Fitting a nanobody to a zinicin-like metallopeptidase

This site on a zinicin-like metallopeptidase from Actinomycetes poses a problem of mixed chemistry. Acidic and greasy side chains share a helical face, with basic residues and loops close by, so a binder must accommodate both charges and a nonpolar surface in a small area. All structures and outcomes here are model predictions, not experimental results.

Target sequence: MWSRELANVDFLVEDVPPVPPRAETIPFSRLETEPGGRARIVVYRRPVEIRTKDTDETALLVHETVVEEVANLLGLEPESVDPES

Starting nanobody: QVQLVESGGGLVQAGASLRLSCAASGSISSLDITGGGWYRQAPGKQRELVAAIRMLRGETNYADSVKGRFTISRDRAKNMVYLQMNSLKPEDTAVYYCNFEYYIYDEKRESWGQGTQVTVSS

The two are predicted to dock like this:
């Protein structure tokens, strides 16, 4: 139960990440933090779609991506956020 | 650039079991690896698919000749794929190659191991 810690967190989707030329990796998400404790977790649609064959794989990849960002935001291991991951 | 290392091959009698392992090395995220597989090539024959696995959900596909005897599995945290080979037959004799499919940025790539020999004597 992280509802209090996540009260100021928005979850959003954007189509493509802003990556530099010749990047070797592509981010699946970003975490934006603001003064005052507000945060946004933004998931990128395109990197997820190209790596997944169907909606079930997409849902799993998005879930794992969000779990990692929440863990990073809270200073936790991913298993502490979602033991199933 | 991803390098693959296979291990676990050897010489065994018909009916025995072997377990092959394949590890991906290099700077690659487990989320970028989409597929793993094992192929084999016997002398004078073309390389053929033995088993494949989707890394995210673990969905598998097998050649008819190995169904029920071989099991592919993966460990996403370690970037590893395995092939459990039970009830081995002389016709399973081949060099076995692992394969990973992955993405660098938005481009799909694949890497192959150098192969491990499996020999099954009658």
């Amino acid at each position: 139960m992280w509802s209090r810690e996540l009260a100021n967190v928005d979850f959003l989707v954007e189509d493509v990440p802003p990556v530099p030329p010749r990047a070797e990796t592509i981010p699946f998400s970003r975490l934006e933090t603001e003064p005052g404790g507000r945060a946004r977790i933004v998931v990128y649609r395109r990197p997820v779609e190209i790596r997944t064959k169907d909606t079930d794989e997409t849902a799993l990849l998005v879930h794992e991506t969000v779990v990692e960002e929440v863990a990073n935001l809270l200073g936790l291991e991913p298993e502490s956020v979602d033991p199933e991951s | 650039q991803v390098q693959l290392v296979e291990s676990g091959g050897g010489l065994v009698q018909a009916g025995a079991s072997l377990r092959l392992s394949c590890a991906a090395s290099g700077s690659i995220s487990s989320l970028d690896i989409t597929g793993g597989g094992w192929y084999r090539q016997a002398p004078g024959k073309q390389r053929e698919l033995v088993a494949a696995i989707r890394m995210l959900r673990g969905e598998t596909n097998y050649a008819d000749s190995v169904k029920g005897r071989f099991t592919i599995s993966r460990d996403r945290a370690k970037n590893m794929v395995y092939l459990q080979m039970n009830s081995l037959k002389p016709e399973d004799t081949a060099v076995y190659y692992c394969n990973f499919e992955y993405y660098i940025y938005d481009e799909k790539r694949e890497s192959w191991g150098q192969g491990t020999q499996v020999t099954v004597s009658s």

Residues are numbered sequentially along each chain, not by an antibody scheme. Every substitution is in the binder, and each step is compared with the baseline, the best design so far.

Is the target expected to be bound less tightly after L31W, D32Q and R54K?

Prediction: Yes, much less tightly. In the starting binder, L31 in CDR1 rests on target F28 and L61, its neighbor D32 forms a salt bridge with target R51, and R54 in CDR2 forms another with target E57. The variant has no reliable placement on the target. Added bulk, a lost charge or a shorter basic side chain could each contribute.

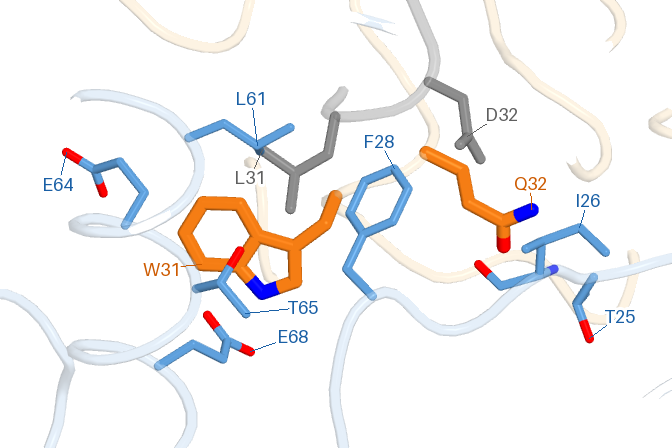
L31W and D32Q near target F28, L61 and E64, with old side chains gray, new ones orange and target residues blue. Throughout, dashed lines are the polar contacts of just the one model drawn; some don't hold up in repeat predictions, and the text doesn't count them.

Is I104F predicted to strengthen or weaken binding?

Prediction: Neither; binding stays about the same. Isoleucine and phenylalanine at this CDR3 position both lie against target E24, an acidic loop residue that probably offers a larger nonpolar group little.

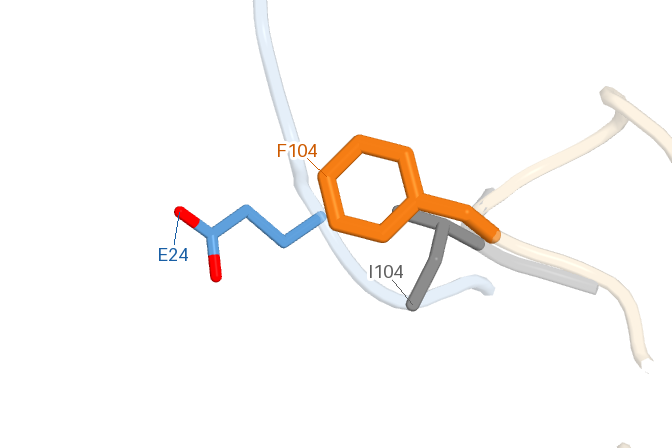
I104F beside target E24.

Is the L31K variant a stronger binder in the model?

Prediction: Yes, stronger. Lysine keeps leucine's contacts with target F28 and L61, extends to E64 and T65, and forms a salt bridge with E68. Its hydrocarbon stem and charged tip seem suited to a greasy patch with an acidic rim. Binder Y105 also gains a hydrogen bond to the backbone of target A23. This variant becomes the baseline.

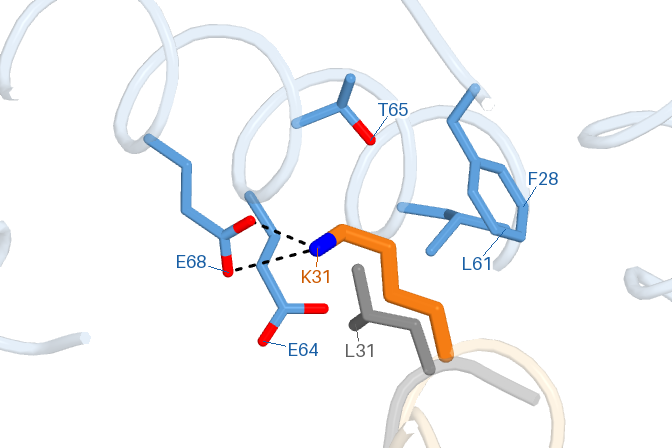
L31K with target F28, L61, E64, T65 and E68.

Should E59Y be avoided?

Prediction: Not necessarily; it is roughly neutral. Binder E59 in CDR2 pairs with target K53 but sits near the like charge of target E57. Tyrosine trades both for a hydrogen bond to target D54 and packing against D54 and E57. Binder R54 gains a hydrogen bond, while binder R57 loses its salt bridge and Y105 its bond to target A23. Gains and losses may cancel, and the baseline keeps E59.

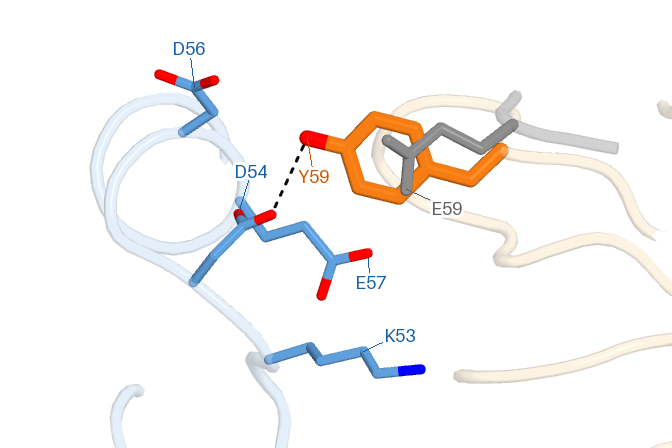
E59Y among target K53, D54, D56 and E57.

Suppose K31L, G35S and E110D were present. Would the modelled binder be poorer?

Prediction: Yes, poorer. Binder positions 35 and 110 make no lasting target contact before or after. Leucine at 31 still touches target F28 and L61 but gives up E64, T65 and the E68 salt bridge. Undoing the earlier gain is the likeliest cause, though the other substitutions may contribute.

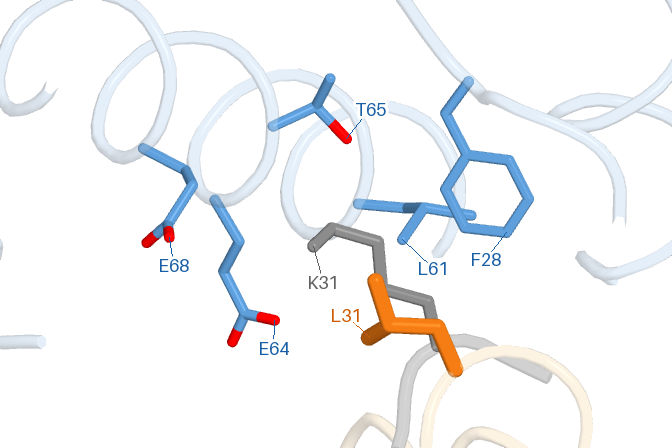
K31L with target F28, L61, E64, T65 and E68.

Is the target expected to be held less tightly after R54Q, L56V and Y103D?

Prediction: Yes, far less tightly. In the baseline, binder R54 pairs with target E57, L56 lies on target E57 and L61, and Y103 packs against target I50 and R51, hydrogen bonding to the I50 backbone. No dependable complex emerges for the variant. Shrinking all three side chains may remove too much support from CDR2 and CDR3 together.

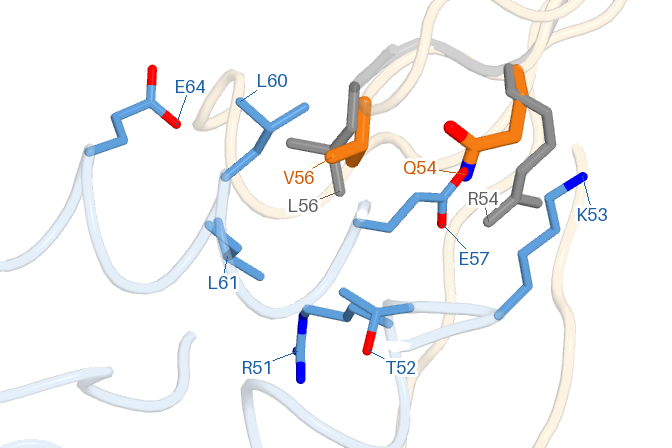
L56V and R54Q, laid onto the earlier design's pose, near target K53, E57 and L61.

Are K31I, T34A and R57W predicted to strengthen or weaken binding?

Prediction: They weaken it greatly. Binder K31 and R57 had paired with target E68 and D56, and T34 in CDR1 had leaned on target R51. The model cannot place the variant with confidence. Removing two positive charges facing an acidic helix is a plausible cause, but no substitution is isolated.

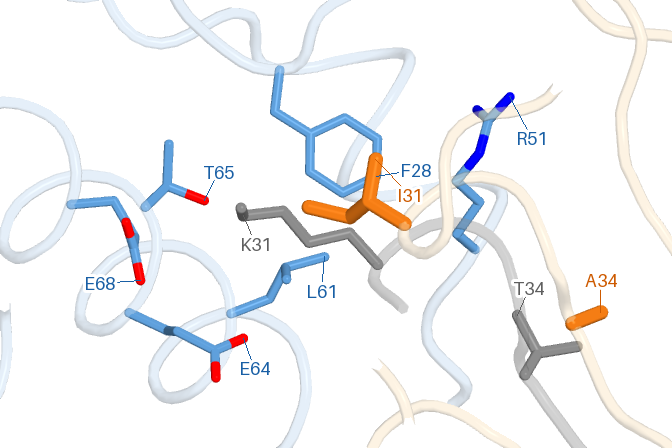
K31I and T34A near target F28, R51, L61 and E68.

Does the model make the T34N, R54F and L56R variant a stronger binder?

Prediction: No, a much weaker one. The binder's original residues touch target R51, K53, E57 and L61, whereas the variant's position is uncertain. Moving arginine from 54 to 56 puts a charge where leucine met target L61, and a ring where a salt bridge was; either may fit badly.

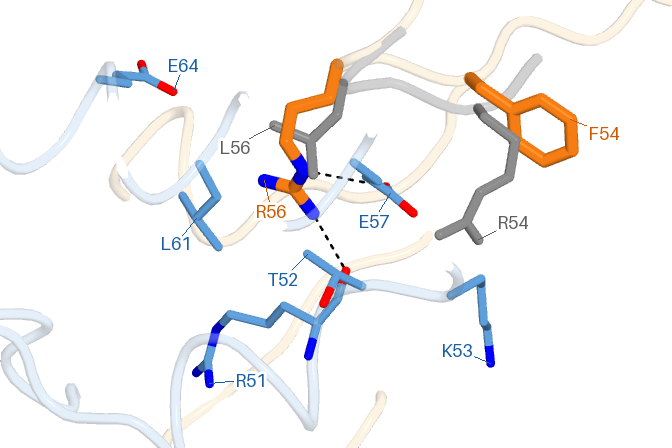
L56R and R54F near target R51, K53, E57 and L61.

Should R54Y be avoided?

Prediction: Yes, binding drops sharply. Binder R54 lies along target K53 and pairs with target E57; tyrosine only grazes K53. Binder L56 also loses its packing on target L61, and binder R57 its packing on target D56. Beyond removing a salt bridge, the rigid ring may unsettle CDR2.

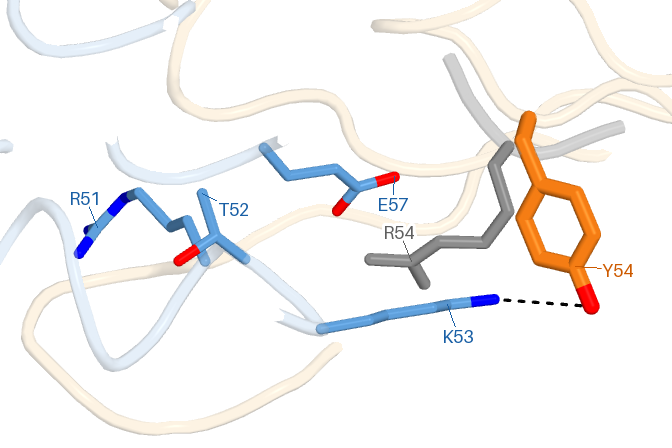
R54Y with target R51, T52, K53 and E57.

With K31L, T34S and I104R present, would the modelled binder be poorer?

Prediction: Yes, much poorer. Leucine again forfeits the salt bridge to target E68, serine at 34 keeps little of threonine's contact with target R51, and arginine at 104 merely brushes target E24, as isoleucine does. Binder Y105 also loses target A23. Several losses probably add up.

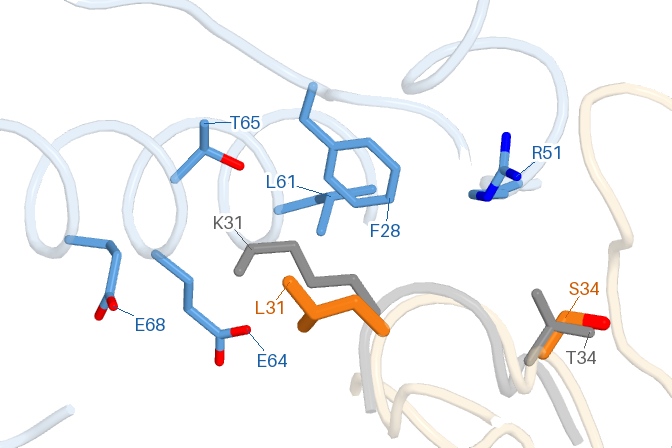
K31L and T34S near target F28, R51, L61 and E68.

Is the target expected to be bound less tightly after Y105W?

Prediction: No, about equally tightly. Tryptophan in this CDR3 position loses tyrosine's hydrogen bond to target A23 and packs against V19 and A23 instead of A23 and E24. The backbone hydrogen bond to target R51 survives. New nonpolar contact may offset the polar loss, and the baseline keeps Y105.

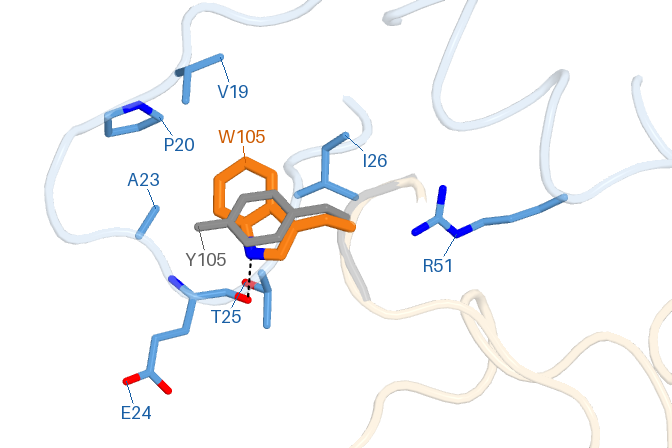
Y105W with target V19, A23, E24 and R51.

Do T34V, R54G and Y105F strengthen or weaken predicted binding?

Prediction: Neither; it stays about the same. Valine, shaped like threonine, still packs against target R51, and phenylalanine shifts toward target V19, T25 and I26. Glycine at 54 makes no lasting contact, but binder R57 switches its salt bridge from target D56 to E57, perhaps compensating. Binder R54 is therefore dispensable in this combination, suggesting that R54Y suffers from more than lost charge. The baseline is unchanged.

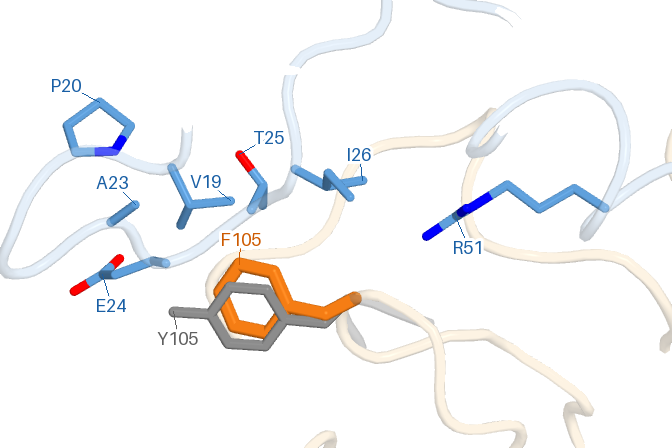
Y105F with target V19, T25, I26 and R51.

Is the L56F, I104F and Y105Q variant computed to be a stronger binder?

Prediction: Yes, stronger. Where leucine at 56 touches target E57 and L61, phenylalanine also reaches R51, T52 and L60, apparently filling the space better. Binder Q105 hydrogen bonds to the backbone of target R22 rather than A23, and binder D106 gains a salt bridge with target R51 and packing on I26 and I50. Binder F104 hardly meets the target, and was neutral alone, so the other two substitutions are likelier sources of the gain. All three enter the baseline.

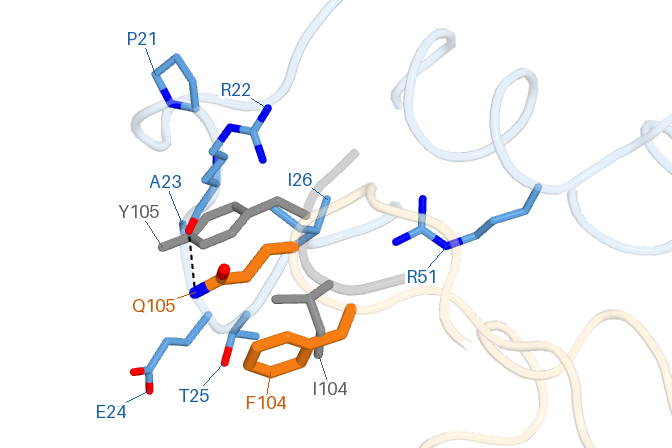
Y105Q and I104F with target R22, A23, E24 and R51.

Should the combination of D32S, E59K and D106W be avoided?

Prediction: Yes, binding drops. Binder D32 and D106 both lose salt bridges to target R51, although serine keeps a hydrogen bond. Binder K59 has no lasting contact where glutamate paired with target K53, and binder E107 loses its pairing with target R22. Tryptophan spreads over target P17, I26, R46, P47 and I50, but that packing seemingly cannot repay the lost charge pairs.

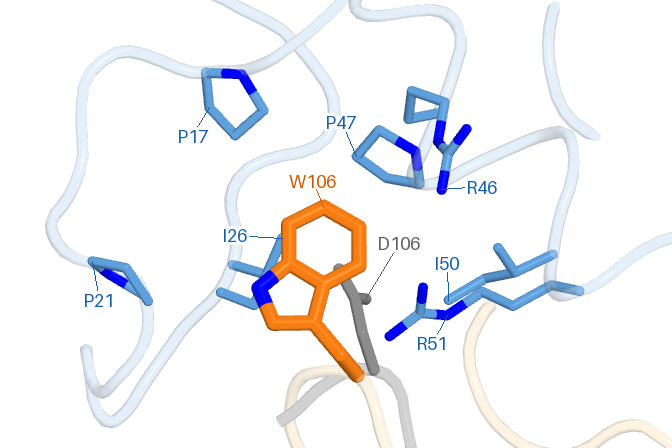
D106W with target P17, I26, R46, P47, I50 and R51.

Suppose F56H were present. Would the modelled binder be poorer?

Prediction: Yes, poorer. Histidine retains only target L61, losing phenylalanine's contacts with R51, T52, E57 and L60. Binder R57 picks up a salt bridge with target D54, evidently not enough. A smaller, more polar ring probably suits this partly greasy surface less well.

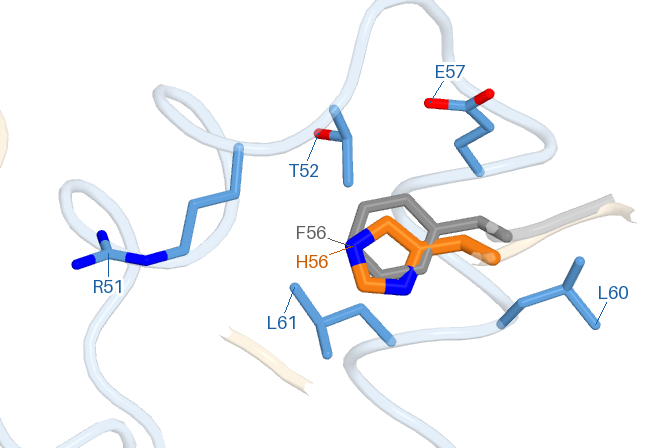
F56H with target R51, T52, E57, L60 and L61.

Is the target expected to be bound less tightly after D32I, T34V and F56G?

Prediction: Yes, far less tightly. All three original binder residues touch target R51, and the variant yields no trustworthy arrangement. Valine at 34 was tolerated in an earlier combination, so suspicion falls on losing the charge at 32 and the whole ring at 56.

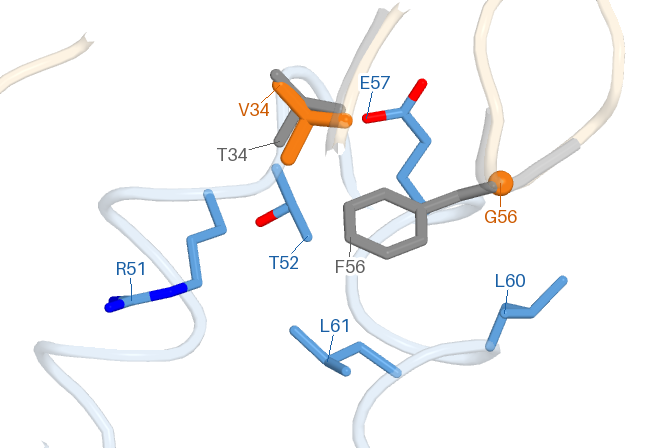
F56G and T34V, laid onto the earlier design's pose, near target R51, E57, L60 and L61.

The best design carries L31K, L56F, I104F and Y105Q. Its predicted binding is far better than that of the start, with moderate confidence in the modelled interface.

Final sequence: QVQLVESGGGLVQAGASLRLSCAASGSISSKDITGGGWYRQAPGKQRELVAAIRMFRGETNYADSVKGRFTISRDRAKNMVYLQMNSLKPEDTAVYYCNFEYYFQDEKRESWGQGTQVTVSS

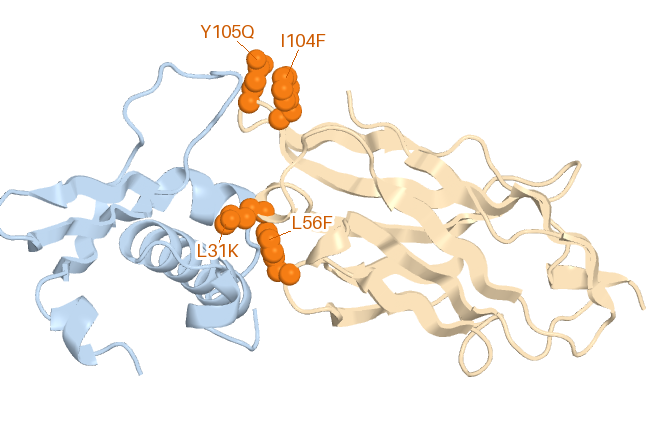
The whole final complex, with target pale blue, binder pale orange and side chains that differ from the start as orange spheres.

The predictions favor lysine at binder position 31, crossing target F28 and L61 to reach E68, and a large nonpolar ring at 56, beside target L60 and L61. They favor keeping acidic binder residues toward the target's basic ones: D32 and D106 for R51, and E107 for R22, though these were not varied singly. Binder T34 and Y103 also pack against target R51, while binder R54 and framework R76 pair with target E57 and E64.

Binder positions 59, 104 and 105 are more permissive, and glutamine at 105 can bond to the target loop's backbone. The predictions argue against tyrosine at 54, histidine at 56, a return to leucine at 31, and removing several charge pairs at once.